Biochemist: The site on this bacterial dinitrogenase iron-molybdenum cofactor biosynthesis domain-containing protein mixes greasy side chains with charged ones. How does a nanobody cover the former without stranding the latter away from water?

The target is MDKIALIRIAVPTNDEVNIFPKMLGMADKMFIYEINEVQIKLIEKRNNPYAKTQQHLKTLDVYELLHDCEIIISAHIGKKGIQRLQERGVKLMYKKGNIQKALQDIL

The starting nanobody is EVQLVESGGGLVQAGGSLRLSCVASGIIFGNGLAAWYRQPPGNERDWVATILGDWTSYADSVKGRFTVSRDNAKNTLYLQMNSLEPEDTATYYCWDRKNQIWGQGTLVTVSS

Structural biologist: We can compare substitutions in the nanobody, numbered sequentially along its chain. All structures and binding effects here are computed, not measured, and may be mistaken.

Biochemist: I'm tempted to drop Thr50→Ile/Leu52→Glu/Trp95→Tyr/Arg97→Lys from the panel. The original residues touch target Ile7, Met93/Leu107, Glu37 and Ile35/Ile40, respectively. Would I miss a better binder?

Structural biologist: No, drop it; predicted binding declines. No reliable pose emerges, though a charge against Met93 and Leu107 may be costly.

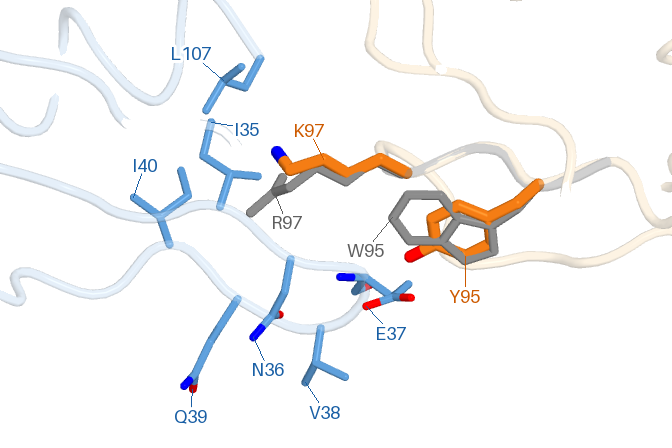
Arg97→Lys and Trp95→Tyr overlaid on the earlier pose near target Ile35, Glu37 and Ile40, with old side chains gray, new ones orange and target residues blue. Each close-up shows one of several predicted models, with close polar atoms joined by dashes; the discussion ignores those that don't recur across predictions.

Biochemist: Is Leu33→Ile/Thr50→Asp/Ser57→Thr/Arg97→Thr likely to strengthen binding? Leu33 and Thr50 meet target Ile7, Arg97 meets Ile35 and Ile40, and Ser57 has no steady partner.

Structural biologist: No, it probably weakens it. The pose is uncertain, and no single substitution can be blamed.

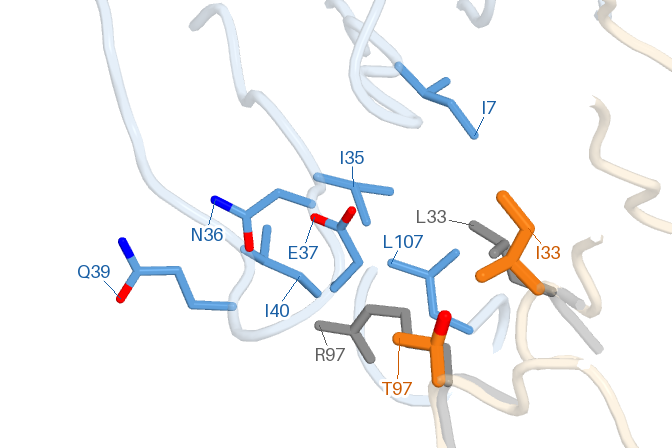
Arg97→Thr and Leu33→Ile overlaid on the earlier pose near target Ile7, Ile35 and Ile40.

Biochemist: Leu52, in CDR2, rests on target Met93 and Leu107. After Leu52→Ala alone, does the binder attach better?

Structural biologist: No, it is predicted to attach less well, with no dependable pose. Alanine presumably falls short of that hydrophobic patch.

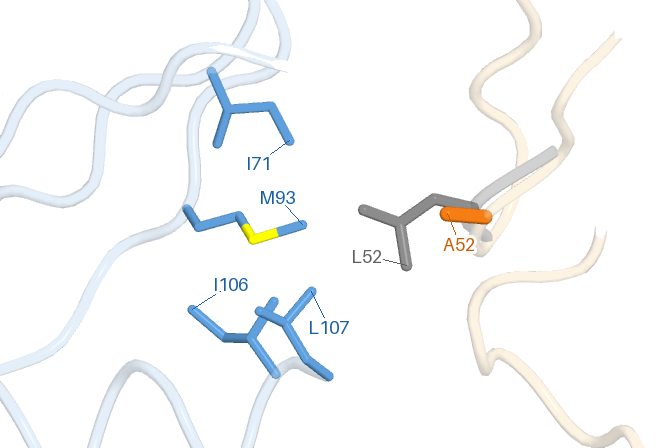
Leu52→Ala overlaid on the earlier pose near target Met93 and Leu107.

Biochemist: Arg97, in CDR3, lies against target Ile35 and Ile40. Would skipping Arg97→Glu cost me a better binder?

Structural biologist: No, expected binding falls and the pose is unsettled. Glutamate probably offers those isoleucines less surface and brings negative charge near target Glu37.

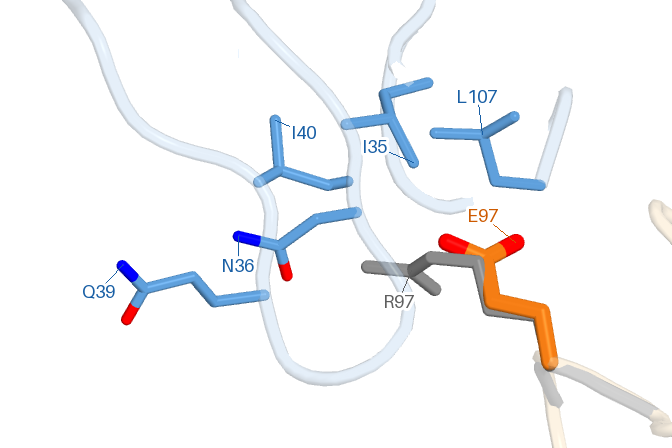
Arg97→Glu overlaid on the earlier pose near target Ile35 and Ile40.

Biochemist: Is Thr50→Trp/Leu52→Met/Ser57→Trp/Gln100→Trp likely to help? Thr50 touches target Ile7, Leu52 touches Met93 and Leu107, Ser57 is free, and Gln100 hydrogen-bonds to Val38's backbone.

Structural biologist: No, it probably weakens binding. Three new tryptophans may crowd the interface, but without a trustworthy pose that is conjecture.

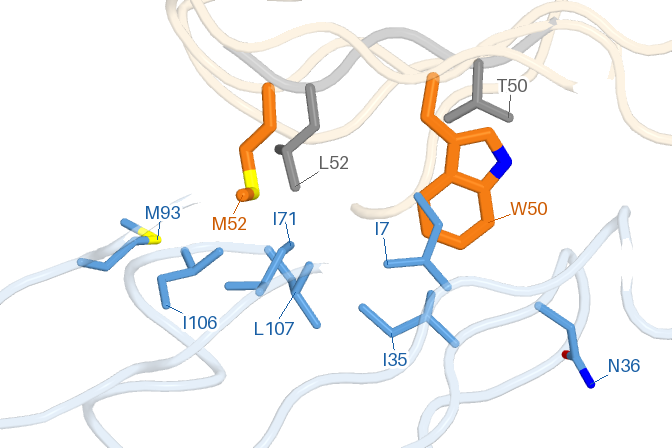
Leu52→Met and Thr50→Trp near target Ile7, Met93 and Leu107.

Biochemist: And with Arg97→Trp, again beside target Ile35 and Ile40, does it attach better?

Structural biologist: Yes, far better in the prediction, making this the best design so far. Tryptophan keeps both isoleucines, adds target Glu37, Gln39 and Leu107, and hydrogen-bonds to Asn36's backbone. Binder Gln100 now bonds to Glu37's backbone. The indole likely suits a hydrophobic hollow with a polar rim.

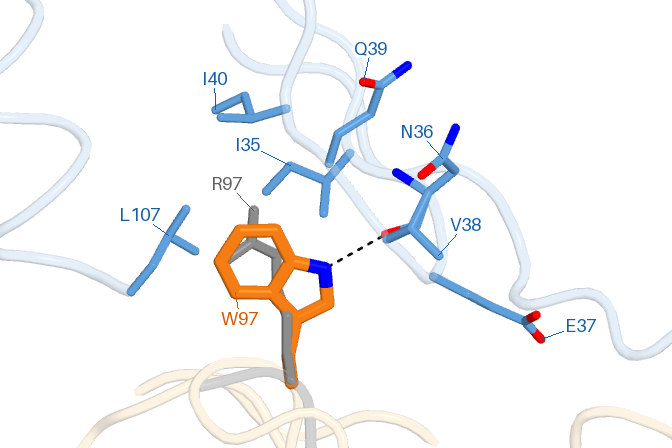
Arg97→Trp among target Ile35, Asn36, Glu37, Gln39, Ile40 and Leu107.

Biochemist: Building on that, I might leave out Trp55→Val. Trp55 covers target Ile7, Glu70 and Lys91. Would I miss an improvement?

Structural biologist: No, predicted binding is about the same, so Trp55 stays. Valine touches target Ile71 and Lys91, while binder Trp47 trades Ala5 for Leu6 and binder Leu33 loses Ile7. The large ring seems dispensable.

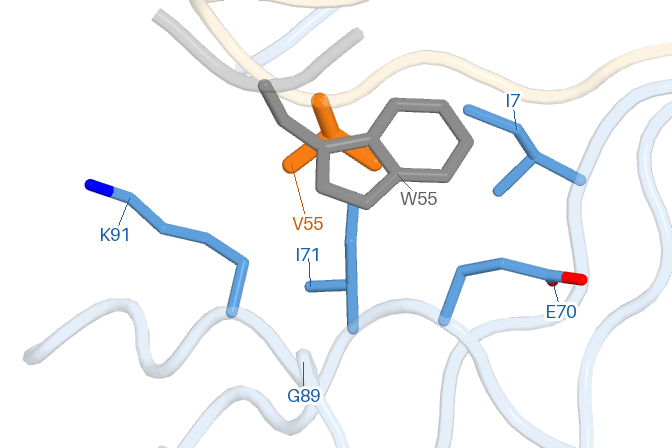
Trp55→Val near target Ile7, Glu70, Ile71 and Lys91.

Biochemist: Lys98 only grazes target Leu107. Is Lys98→Met likely to strengthen binding?

Structural biologist: No, probably neutral, and it isn't kept. Methionine settles against Leu107 and binder Trp97 reaches target Val38, but these contacts apparently add little.

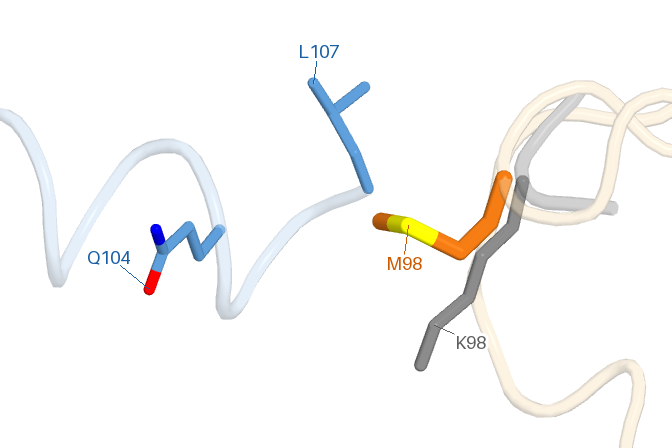
Lys98→Met beside target Gln104 and Leu107.

Biochemist: Does Asn31→Ile/Asp54→Phe/Trp97→Ser/Gln100→Tyr attach better? Asn31 brushes target Ile106, Asp54 pairs with Lys91, Trp97 fills the Ile35/Ile40 hollow, and Gln100 bonds to Glu37's backbone.

Structural biologist: No, it is modelled to attach much less well, with no credible pose. Losing the indole is my main suspect, though it isn't isolated.

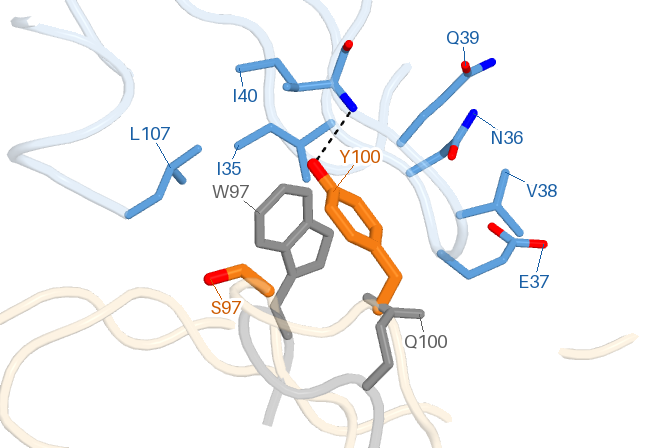
Trp97→Ser and Gln100→Tyr near target Ile35, Glu37 and Ile40.

Biochemist: Can I drop Gly32→Ser/Thr50→Arg/Leu52→Ser/Asp54→Thr? Gly32 skims target Ile106 and Leu107, Thr50 skims Ile4 and Ile7, Leu52 contacts Ile71, Met93 and Leu107, and Asp54 pairs with Lys91.

Structural biologist: Yes; predicted binding falls sharply and the pose is unresolved. Putting polar groups against greasy surface while removing a salt bridge plausibly explains it.

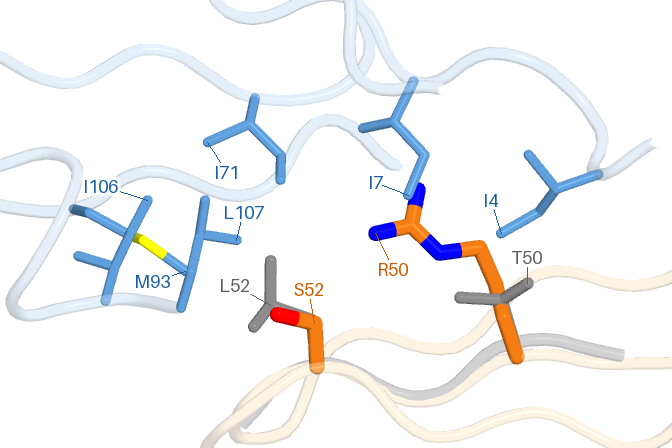
Thr50→Arg and Leu52→Ser overlaid on the earlier pose near target Ile7, Met93 and Leu107.

Biochemist: Ser57, in CDR2, still has no steady partner. Is Ser57→Lys likely to strengthen binding?

Structural biologist: Yes, likely, and it joins Trp97 in the best design so far. Lysine forms a salt bridge with target Glu70 and a hydrogen bond to Leu6's backbone, apparently reaching partners too distant for serine.

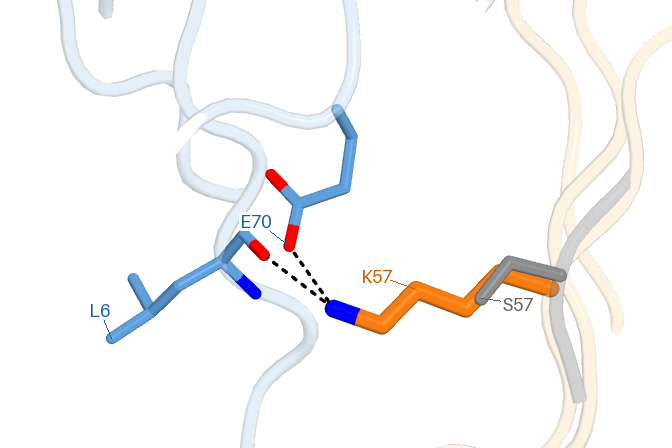
Ser57→Lys near target Leu6 and Glu70.

Biochemist: Gly32, in CDR1, lightly touches target Ile106 and Leu107. After Gly32→Asp, is attachment better?

Structural biologist: No, it is predicted to be weaker, so glycine stays. Aspartate presses on Leu107, and binder Leu52 loses that contact. A carboxylate may be displacing a better-suited hydrophobic partner.

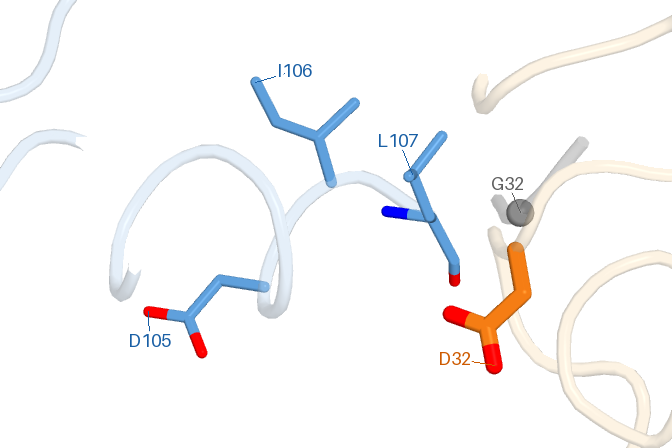
Gly32→Asp beside target Asp105, Ile106 and Leu107.

Biochemist: I'm tempted to skip Thr50→Leu/Gly53→Asp/Asp54→Phe/Lys98→Arg. Thr50 grazes target Ala5 and Ile7, Gly53 is free, Asp54 pairs with Lys91, and Lys98 grazes Leu107. Would I miss a better binder?

Structural biologist: Yes, keep it; predicted binding improves, and all four enter the best design so far. Leu50 joins binder Trp47 and Trp95 on target Leu6. Asp53 takes over the Lys91 salt bridge, while Phe54 has no steady partner. Arg98 lies on target Leu107 and hydrogen-bonds to the backbone of Gln104 and Asp105. These gains seem to outweigh lost contacts with target Ala5 and Met93, but the credit can't be divided.

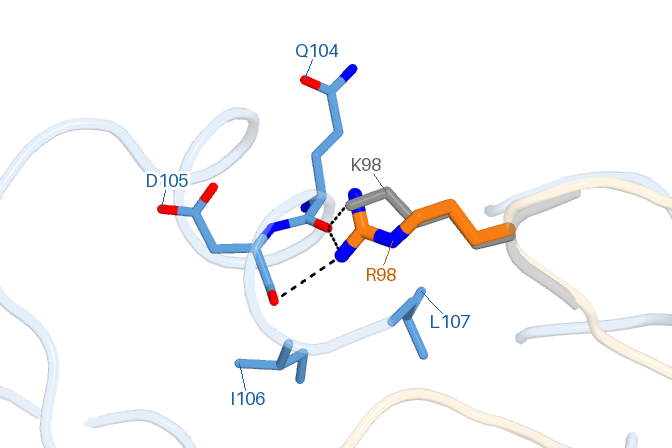
Lys98→Arg beside target Gln104, Asp105 and Leu107.

Biochemist: Is Leu50→Phe/Leu52→Gly/Asp53→Asn/Arg98→Leu likely to help? The current residues hold target Leu6, Leu107, Lys91 and the Gln104/Asp105 backbone, respectively.

Structural biologist: No, it probably weakens binding greatly. The pose shifts: Phe50 keeps Leu6, but Gly52 only brushes target Ile106, Asn53 abandons Lys91 for Asp105 and Ile106, and Leu98 has no steady partner. Binder Leu33 loses target Ile7 and its backbone bond to Leu107. The new contacts apparently can't replace those anchors.

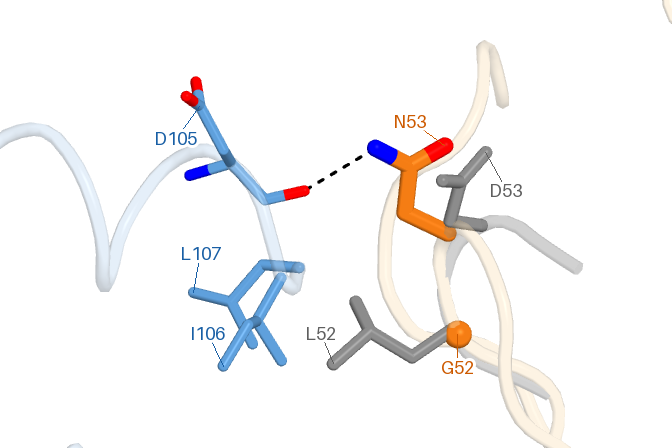
Asp53→Asn and Leu52→Gly near target Asp105, Ile106 and Leu107, with the old binder overlaid on the new pose.

Biochemist: Does Leu50→Ala/Leu52→Ser/Arg98→Met/Gln100→Thr attach better? The leucines cover target Leu6 and Leu107, Arg98 bonds to the Gln104/Asp105 backbone, and Gln100 to Glu37's.

Structural biologist: No, much less well by prediction, and no convincing pose appears. Hydrophobic cover and backbone hydrogen bonds are probably lost together.

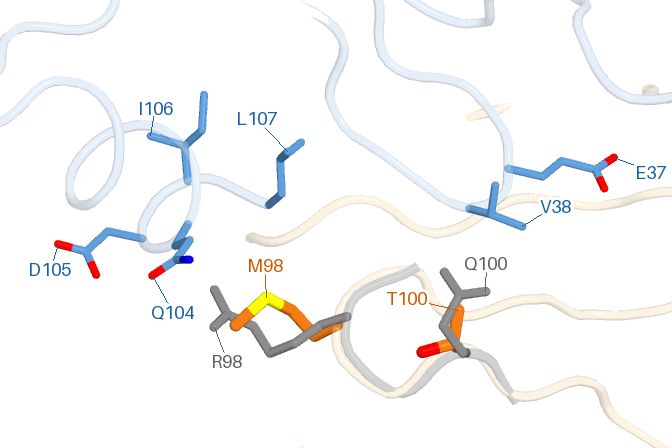
Arg98→Met and Gln100→Thr overlaid on the earlier pose near target Glu37, Gln104 and Asp105.

Biochemist: Would dropping Leu50→Trp/Trp95→Arg/Trp97→Val/Gln100→His lose a better binder? Leu50 touches target Leu6, Trp95 touches Leu6 and Glu37, Trp97 fills its hollow, and Gln100 bonds to Glu37's backbone.

Structural biologist: No, expected binding declines steeply. In a shifted pose, Trp50 meets target Ile7, Arg95 bonds to the Asn36/Glu37 backbone, Val97 retains only Leu107, and His100 grazes Val38. Binder Leu33 loses its hold again, and framework Tyr37 loses its hydrogen bond to target Glu37. Emptying the hollow likely contributes.

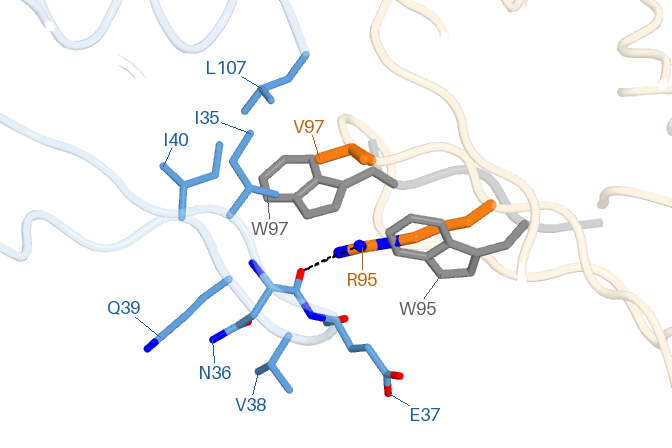
Trp97→Val and Trp95→Arg near target Ile35, Asn36, Glu37 and Leu107.

Biochemist: Which design comes out best overall?

Structural biologist: The one carrying Thr50→Leu/Gly53→Asp/Asp54→Phe/Ser57→Lys/Arg97→Trp/Lys98→Arg, predicted to bind far better than the start, with a confidently modelled interface.

Its sequence is EVQLVESGGGLVQAGGSLRLSCVASGIIFGNGLAAWYRQPPGNERDWVALILDFWTKYADSVKGRFTVSRDNAKNTLYLQMNSLEPEDTATYYCWDWRNQIWGQGTLVTVSS

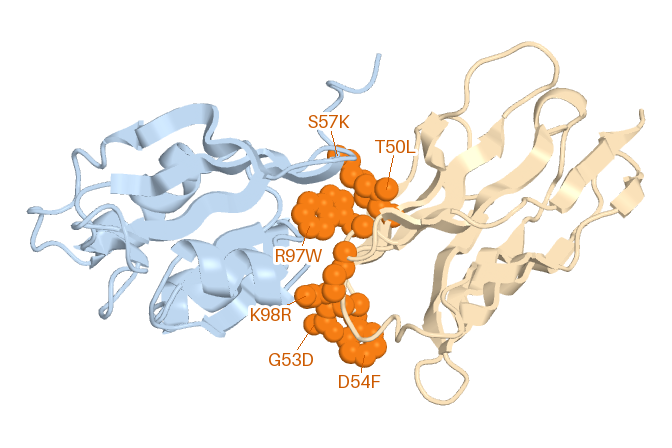
The final complex, target pale blue and binder pale orange, with side chains that differ from the start as orange spheres.

Biochemist: So what does this target want?

Structural biologist: The predictions favor hydrophobic anchors edged by matched polar groups. The clearest are binder Trp97, against target Ile35 and Ile40, Leu52 on target Leu107, and Lys57, paired with target Glu70. Supported only as a group are binder Leu50 on target Leu6, an acid at 53 for target Lys91, and Arg98 for the Gln104/Asp105 backbone. Binder Leu33, Tyr37, Trp47, Trp95 and Gln100 complete the modelled interface, while position 55 tolerates valine. The predictions disfavor shrinking binder position 52, putting an acid at 32 or 97, and replacing several anchors at once.